The target is an Activator of HSP90 ATPase 1 family protein from Sphingobacterium.

Target sequence: MERTNTMQFEIAADGRSVHISRQYAAPLEQVWKAWTEASILDQWWAPEPWKCHTKHMDFREGGEWLYSMNGPDGEVAWSRCSYGEIELLSYFEGKDNFCDEHGQPNADMPSMHWRTEFSENEMGTRVENHLRAKSAEDLSQLVDMGFREGFEMGQNNLGDWLANNK

Starting nanobody, numbered sequentially along the chain: QVKLQQSGGGLVQPGGSLRLSCAASESIPYPNFIGWYRQAPGNQRELVATISSSGSTNYADSVKGRFTISRDNAKNTVYLQMNNLEPGDTAVYYCNLKLGYRNVLGGDYWGQGTQVTVSS

Structure prediction before any mutation:
Amino acid sequence: MERTNTMQFEIAADGRSVHISRQYAAPLEQVWKAWTEASILDQWWAPEPWKCHTKHMDFREGGEWLYSMNGPDGEVAWSRCSYGEIELLSYFEGKDNFCDEHGQPNADMPSMHWRTEFSENEMGTRVENHLRAKSAEDLSQLVDMGFREGFEMGQNNLGDWLANNK
Amino acid sequence: QVKLQQSGGGLVQPGGSLRLSCAASESIPYPNFIGWYRQAPGNQRELVATISSSGSTNYADSVKGRFTISRDNAKNTVYLQMNNLEPGDTAVYYCNLKLGYRNVLGGDYWGQGTQVTVSS
């Protein structure tokens, strides 16, 4: 039996870029909505036992997504994604910032650039995430702290959500 | 790689006080949560208190008003001040680090454990 990849995670030769790829057995429009609608993101974004809660989302160039990640023991971490270029049903770009509950950025913490790309194929929809850190050291620390594993858990949640919401 | 070093603990009489320390080996440039958990023999590990990198605290009901968690950013150290100790506070106390960034990173960083024993 040939093994099917669930998530591919490749650090680039420069040590500071990551290419994450995952295939979903769902139509392009459904997968796009799952990444761009707050009510759906809240259902899959956080790896268990954490939960995602959107305060507000304005999905447009220059808009933002302000949300919290809520841990099982009362932990609350706020983040803001500031959207850059958006091409409907194709890709969007953003910059992540750590923040307070009002979206005020924490200038002492790093920001990360993301590009998320969507393509339709015979098996459904392929999603590719490109992360660029400011340095190889920043990326190495993020990976050492479990980023790959946490992101994969979120992607598994998305797969489950898509299967249950055909 | 972040490591957590605990200190403090020991034997104390009921009503006494102890202070536990948990030092991280480096500063963490992401939102993070450092907490204390305890485990008595035969029991599950349970929450005692947490403090976020922004200073927000949370306490288990059983310790509210008696225990205080605090953070010294200059030393990358979190403290648990335990006052009015009771025999039921006897346990091994563990510190824990969790990180918060786009999809929560796992909180699998644990200190080595510190025994606290409250007996007359």

None of these binders has been made or tested, and all structures and binding effects are computed predictions.

Mutating the binder's CDR3 from K to V at position 98 and R to L at position 102 is predicted to weaken binding greatly relative to the starting design, which remains the baseline. Originally, K98 lies against the target's W50 and forms a salt bridge with E75, while R102 rests on W45 and W114 and pairs with D96. The variant has no reliable pose. Removing both positive charges may leave the acidic partners uncompensated, though the mutations cannot be judged separately.

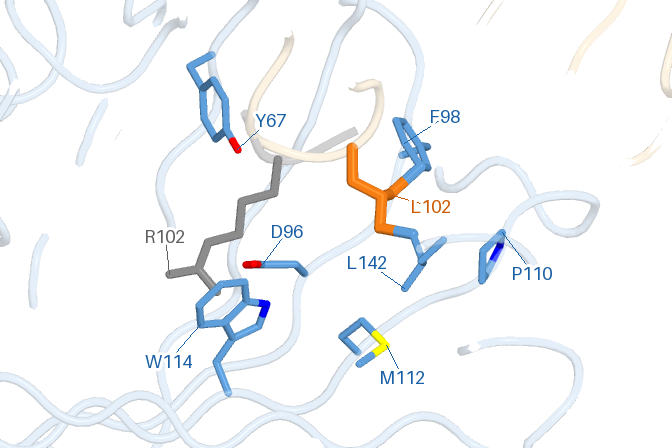
R to L at position 102 near target D96, F98 and W114, with the old side chain gray, the new one orange and target residues blue. The close-ups each come from a single predicted structure, whose polar contacts are dashed; the description keeps to bonds found in a majority of the models.

With Y to S at position 30 in CDR1 and V to M at position 104 in CDR3, the binder is far less likely to bind, by the model. The baseline's Y30 contacts the target's F98, P110, M112 and L142 and hydrogen-bonds to the D138 backbone, whereas V104 only grazes P47 and G150. No dependable complex emerges. Serine is probably too small to cover the tyrosine's hydrophobic patch, although the methionine may also contribute.

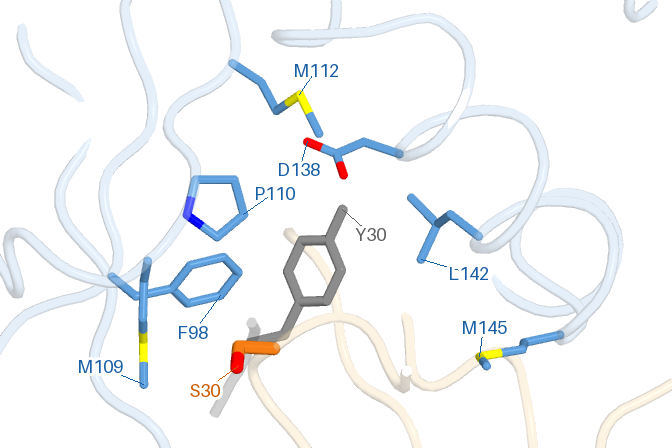
Y to S at position 30, with target F98, P110, M112 and L142.

The next design combines R to N at position 102 with Y to Q at position 109, both in CDR3, and scores below the baseline. Besides the arginine's salt bridge, it gives up a tyrosine that lies against the target's M145 and hydrogen-bonds to the D144 backbone. Its placement is uncertain. Both amides can form hydrogen bonds, but the missing charge or the missing ring could account for the decline.

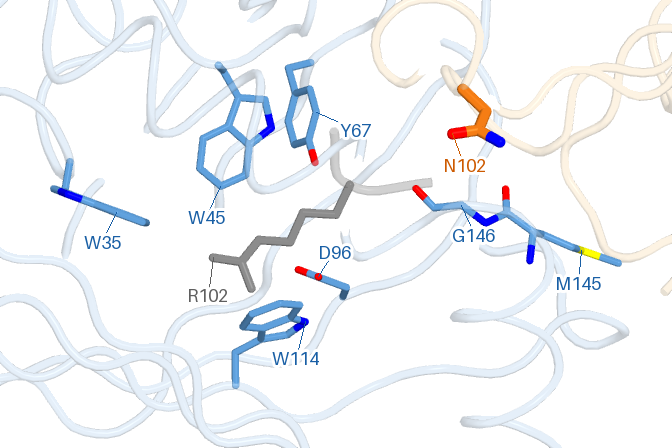
R to N at position 102, overlaid on the earlier design's pose, near target W45, D96 and W114.

P to G at position 31 in CDR1, together with S to G at position 54 in CDR2, gives a predicted gain. P31 sits against the target's F98 and M109, while G31 only brushes F98. S54 has no steady contact, while G54 lightly touches the target's F98, C99, D100 and N106.

Elsewhere, the binder's S53 backbone gains a hydrogen bond to target N106, and framework residues Y37 and L47 gain a hydrogen bond to E75 and contact with G74, respectively. Binder I28, F33 and N58 lose their respective contacts with M145, V76 and the D73 backbone. The glycines may let the loops settle differently, but neither can be credited alone. Both carry forward in the new baseline.

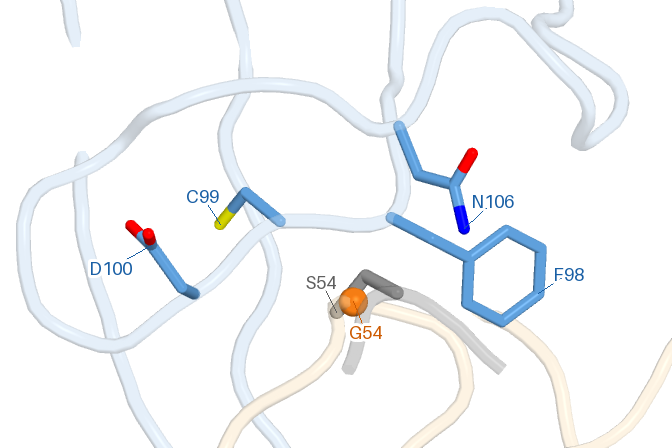
S to G at position 54, with the old binder overlaid on the new pose beside target F98, C99, D100 and N106.

A design with L to M at position 99 and G to V at position 107 is expected to be a much weaker binder than this baseline. Both CDR3 positions face the target's helical M145, which L99 contacts firmly and G107 only lightly. The model cannot place the variant with confidence. Methionine keeps the hydrophobic character but changes the shape, and valine may crowd or stiffen the loop.

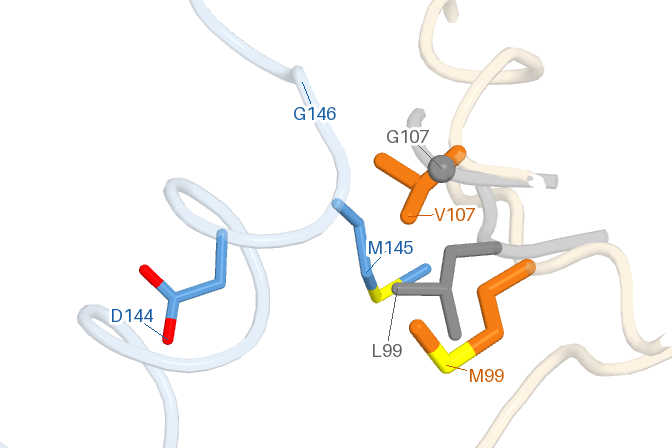
G to V at position 107 and L to M at position 99, beside target D144, M145 and G146.

N to Y at position 103 and L to V at position 105, also in CDR3, produce a large predicted loss. In the baseline, N103 lies against the target's W45 and hydrogen-bonds to its backbone, and L105 covers the loop residues P47 and W50. With no reliable new pose, the cause is open: tyrosine may not fit the asparagine's site, and valine may fall short of the leucine's partners.

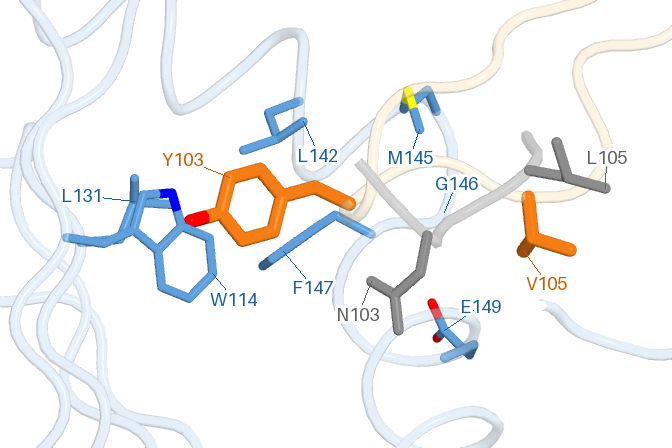
N to Y at position 103 and L to V at position 105, overlaid on the earlier design's pose, near target W114, L142, M145 and F147.

The single mutation R to F at position 102 scores far below the baseline and leaves the binding mode unresolved. Phenylalanine might seem suited to the target's W45 and W114, but it cannot pair with the neighboring D96. This isolated change suggests that the site favors arginine's combination of a long, flexible chain and a positive tip over hydrophobic bulk alone.

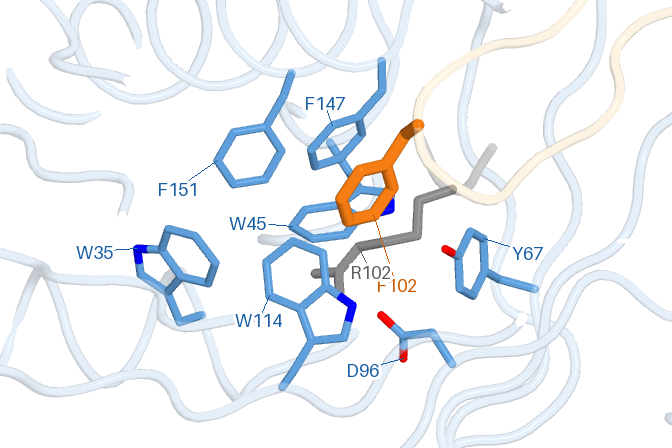
R to F at position 102, among target W45, Y67, D96 and W114.

Combining L to Q at position 99 with N to G at position 103 is predicted to weaken binding sharply. Glutamine puts a polar group where leucine meets the target's M145, and glycine removes the side chain that rests on W45. Either could undermine the CDR3 interface, and the model offers no trustworthy pose to distinguish them.

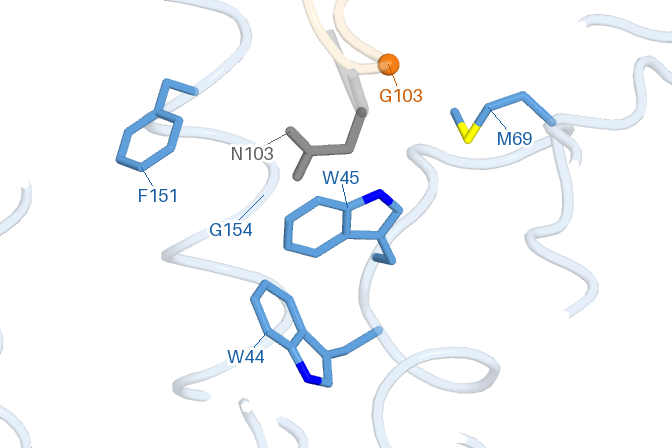
N to G at position 103, overlaid on the earlier design's pose, near target W44, W45 and F151.

L to I at position 99, on its own, makes the design less likely to bind, by the model. Isoleucine still contacts the target's M145, but other contacts disappear: binder S53 with target F98, binder V104 with M145, and the hydrogen bond from binder S56 to the E101 backbone. Branching closer to the backbone may shift CDR3, which would mean that shape matters here as well as hydrophobicity.

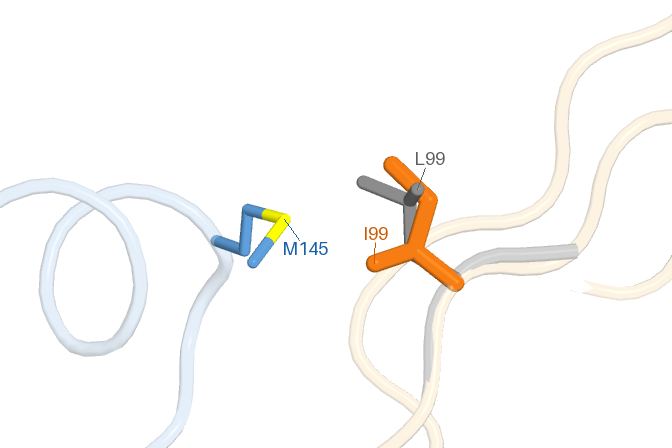
L to I at position 99, beside target M145.

In CDR2, S to N at position 53 brings a large predicted loss. The baseline serine nestles against the target's F98 and M109 while its backbone hydrogen-bonds to N106. The variant cannot be positioned reliably. A larger, polar amide is plausibly hard to accommodate so close to these hydrophobic side chains.

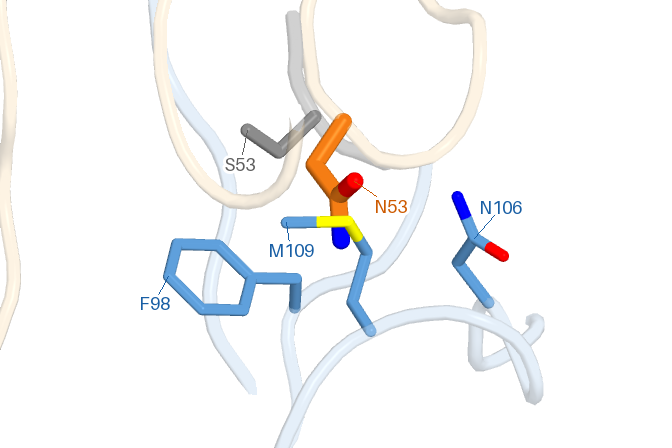
S to N at position 53, overlaid on the earlier design's pose, with target F98, N106 and M109.

With N to F at position 58 in CDR2 and G to N at position 106 in CDR3, the design is expected to be a weaker binder. Position 58 trades a hydrogen bond to the target's G74 backbone for glancing contact with D73 and G74. Position 106, which previously only skimmed M145, now contacts G146 and hydrogen-bonds to its backbone.

The binder's Y30 and F33 gain contacts with M145 and V76, respectively, but Y101 loses D96, V104 loses M145, and S56 loses its bond to the E101 backbone. The new contacts apparently do not offset those given up, and the baseline stands.

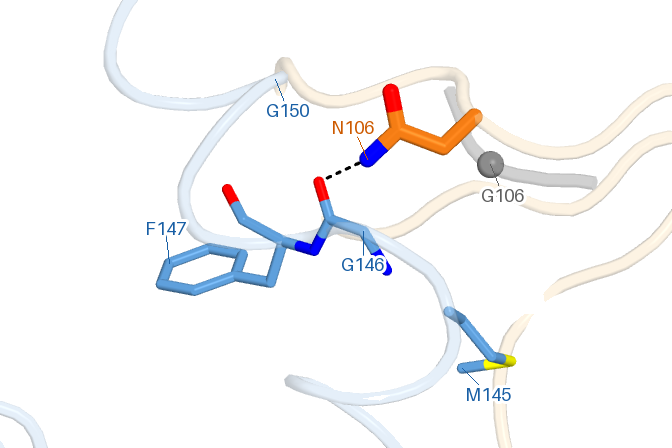
G to N at position 106, with target M145, G146, F147 and G150.

P to Y at position 29 in CDR1 and N to W at position 103 score far below the baseline. The proline contacts the target's P110 and Q141, and the asparagine holds the W45 backbone. No convincing complex is obtained with the two bulky rings. Tyrosine, glycine and tryptophan at position 103 all accompany large predicted losses, consistent with a preference for asparagine, but each comes with a second mutation.

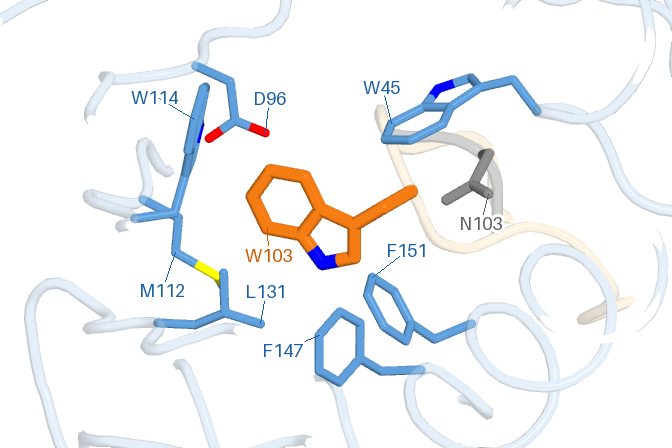
N to W at position 103, near target W45, W114, F147 and F151.

A design carrying S to R at position 56 in CDR2 and Y to S at position 101 in CDR3 is much less likely to bind, by the model. S56 touches the target's D100 and hydrogen-bonds to the E101 backbone. Y101 lies among the target's F98, M112, W114, L142 and F147 and hydrogen-bonds to D96 and W114. The variant's pose is unreliable. Emptying the tyrosine's pocket is a likely cause, although the added arginine is not tested alone.

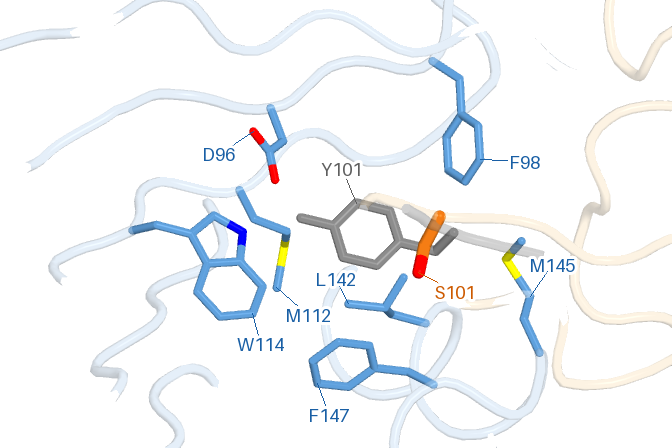
Y to S at position 101, surrounded by target D96, F98, M112, W114, L142 and F147.

N to R at position 58 alone is predicted to weaken binding substantially. Asparagine hydrogen-bonds to the backbone of the target's G74, and the arginine variant yields no credible pose despite the acidic D73 and E75 nearby. Together with the phenylalanine design, this suggests that a short polar side chain suits this strand better than a large one.

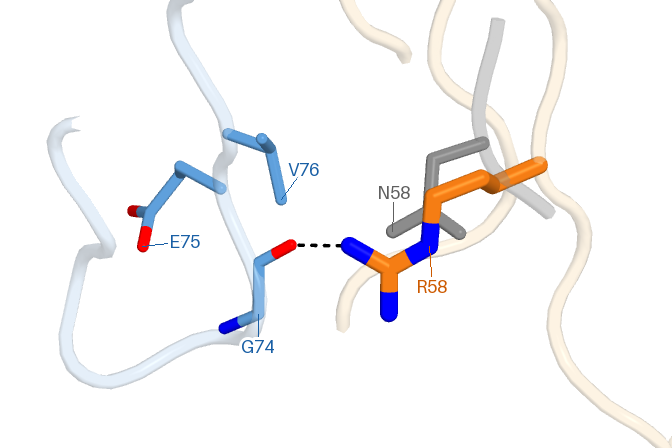
N to R at position 58, beside target G74, E75 and V76.

S to A at position 56 and R to G at position 102 give a large predicted loss, again without a dependable pose. Alanine removes the hydroxyl near the target's D100 and E101, while glycine removes the whole side chain that spans W45, W114 and D96. Since phenylalanine at position 102 is damaging by itself, losing the arginine may be sufficient explanation.

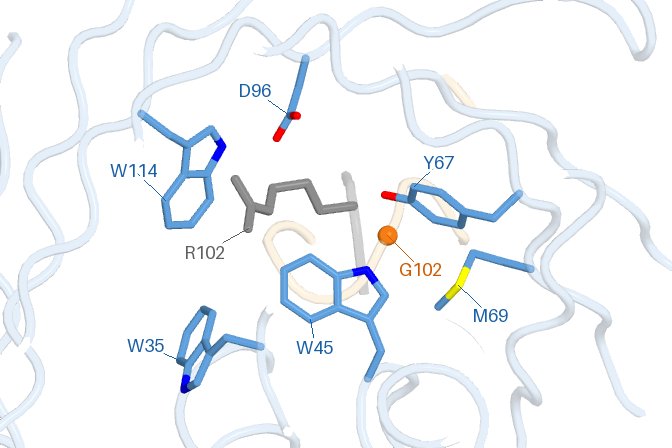
R to G at position 102, near target W45, Y67, D96 and W114.

G to L at position 100 in CDR3 is predicted to strengthen binding greatly. The glycine makes only faint contact with the target's F98 and M145, whereas leucine reaches W50 and the strand residues M69 and A77. It probably fills a hydrophobic space that was left vacant.

The binder's F33 also regains contact with V76, and its G107 forms a backbone-to-backbone hydrogen bond with M145. Binder K98 no longer lies against W50 or E75, and S56 loses its bond to E101, so those contacts appear dispensable in this setting. The leucine joins the two glycines in the new baseline.

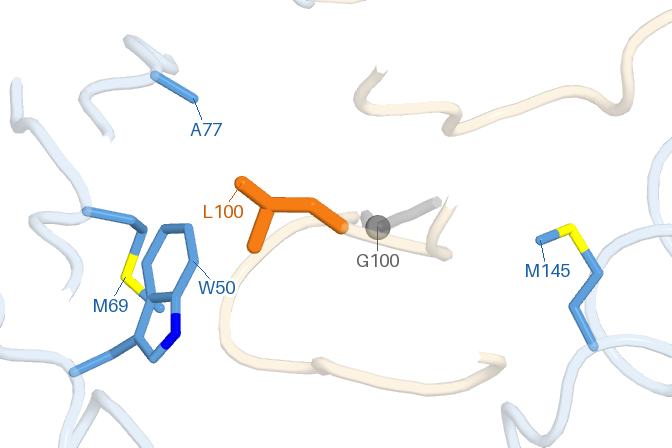
G to L at position 100, with target W50, M69, A77 and M145.

G to A at position 31 scores below the updated baseline. Glycine lightly touches the target's F98 and M109, but alanine has no steady contact, and the adjacent binder Y30 loses its contact with F98. The added methyl group may restrict a CDR1 conformation that positions the tyrosine.

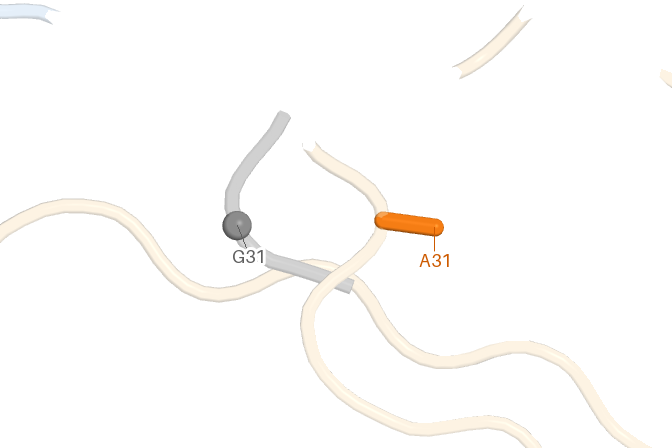
G to A at position 31, with the old binder overlaid on the new pose and no target residue close enough to be drawn.

G to A at position 54 and L to G at position 97 are expected to yield a weaker binder. Of the glycine's light contacts with target F98, C99, D100 and N106, alanine retains only the one with N106. In CDR3, position 97 loses its hold on M145, and binder L105 separates from P47. Either a displaced CDR2 or reduced hydrophobic contact could be responsible, and neither mutation is kept.

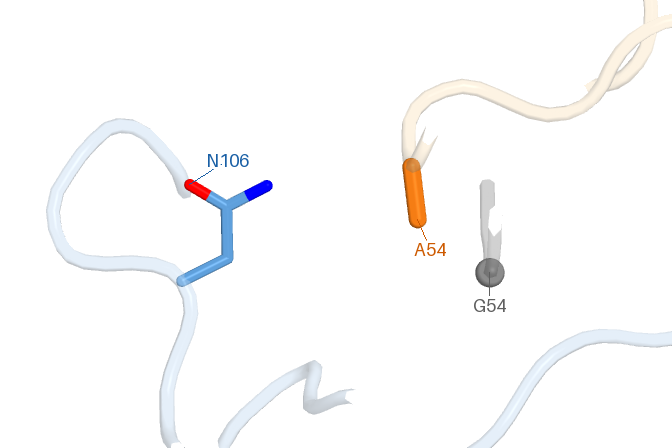
G to A at position 54, with the old binder overlaid on the new pose beside target N106.

The best design overall carries P to G at position 31, S to G at position 54 and G to L at position 100. It scores far above the starting nanobody and has a confidently modelled interface.

Final sequence: QVKLQQSGGGLVQPGGSLRLSCAASESIPYGNFIGWYRQAPGNQRELVATISSGGSTNYADSVKGRFTISRDNAKNTVYLQMNNLEPGDTAVYYCNLKLLYRNVLGGDYWGQGTQVTVSS

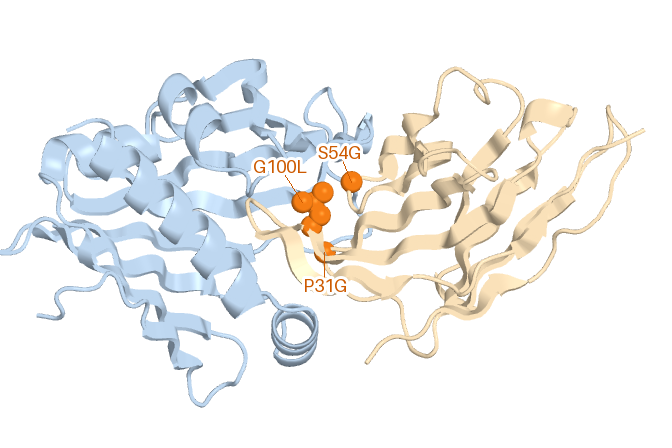
The final complex, with the target pale blue, the binder pale orange and side chains that differ from the start shown as orange spheres.

Against this target, the predictions favor a CDR3 that covers the aromatic and methionine-rich surface with well-fitted side chains. Binder position 100 benefits from leucine against target W50, M69 and A77. Tyrosine at 101 supplies both a ring for the pocket around F98, M112 and F147 and hydrogen bonds to D96 and W114. Arginine is preferred at 102, although in the final model it contacts W45 and W114 without the earlier salt bridge. Leucine is favored at 99 against M145. Paired mutations give more tentative support to leucines at 97 and 105, asparagine at 103 and tyrosine at 109.

Outside CDR3, the binder's Y30 and F33 provide aromatic contacts, and framework Y37 and L47 meet the target around E75. The predictions favor small residues near the target's F98 and N106, namely glycine at 31, serine at 53 and, less certainly, glycine at 54, along with a short polar residue at 58. They argue against stripping away the anchoring tyrosines, replacing R102, reshaping L99, or adding bulk at 31, 53, 58 or 103.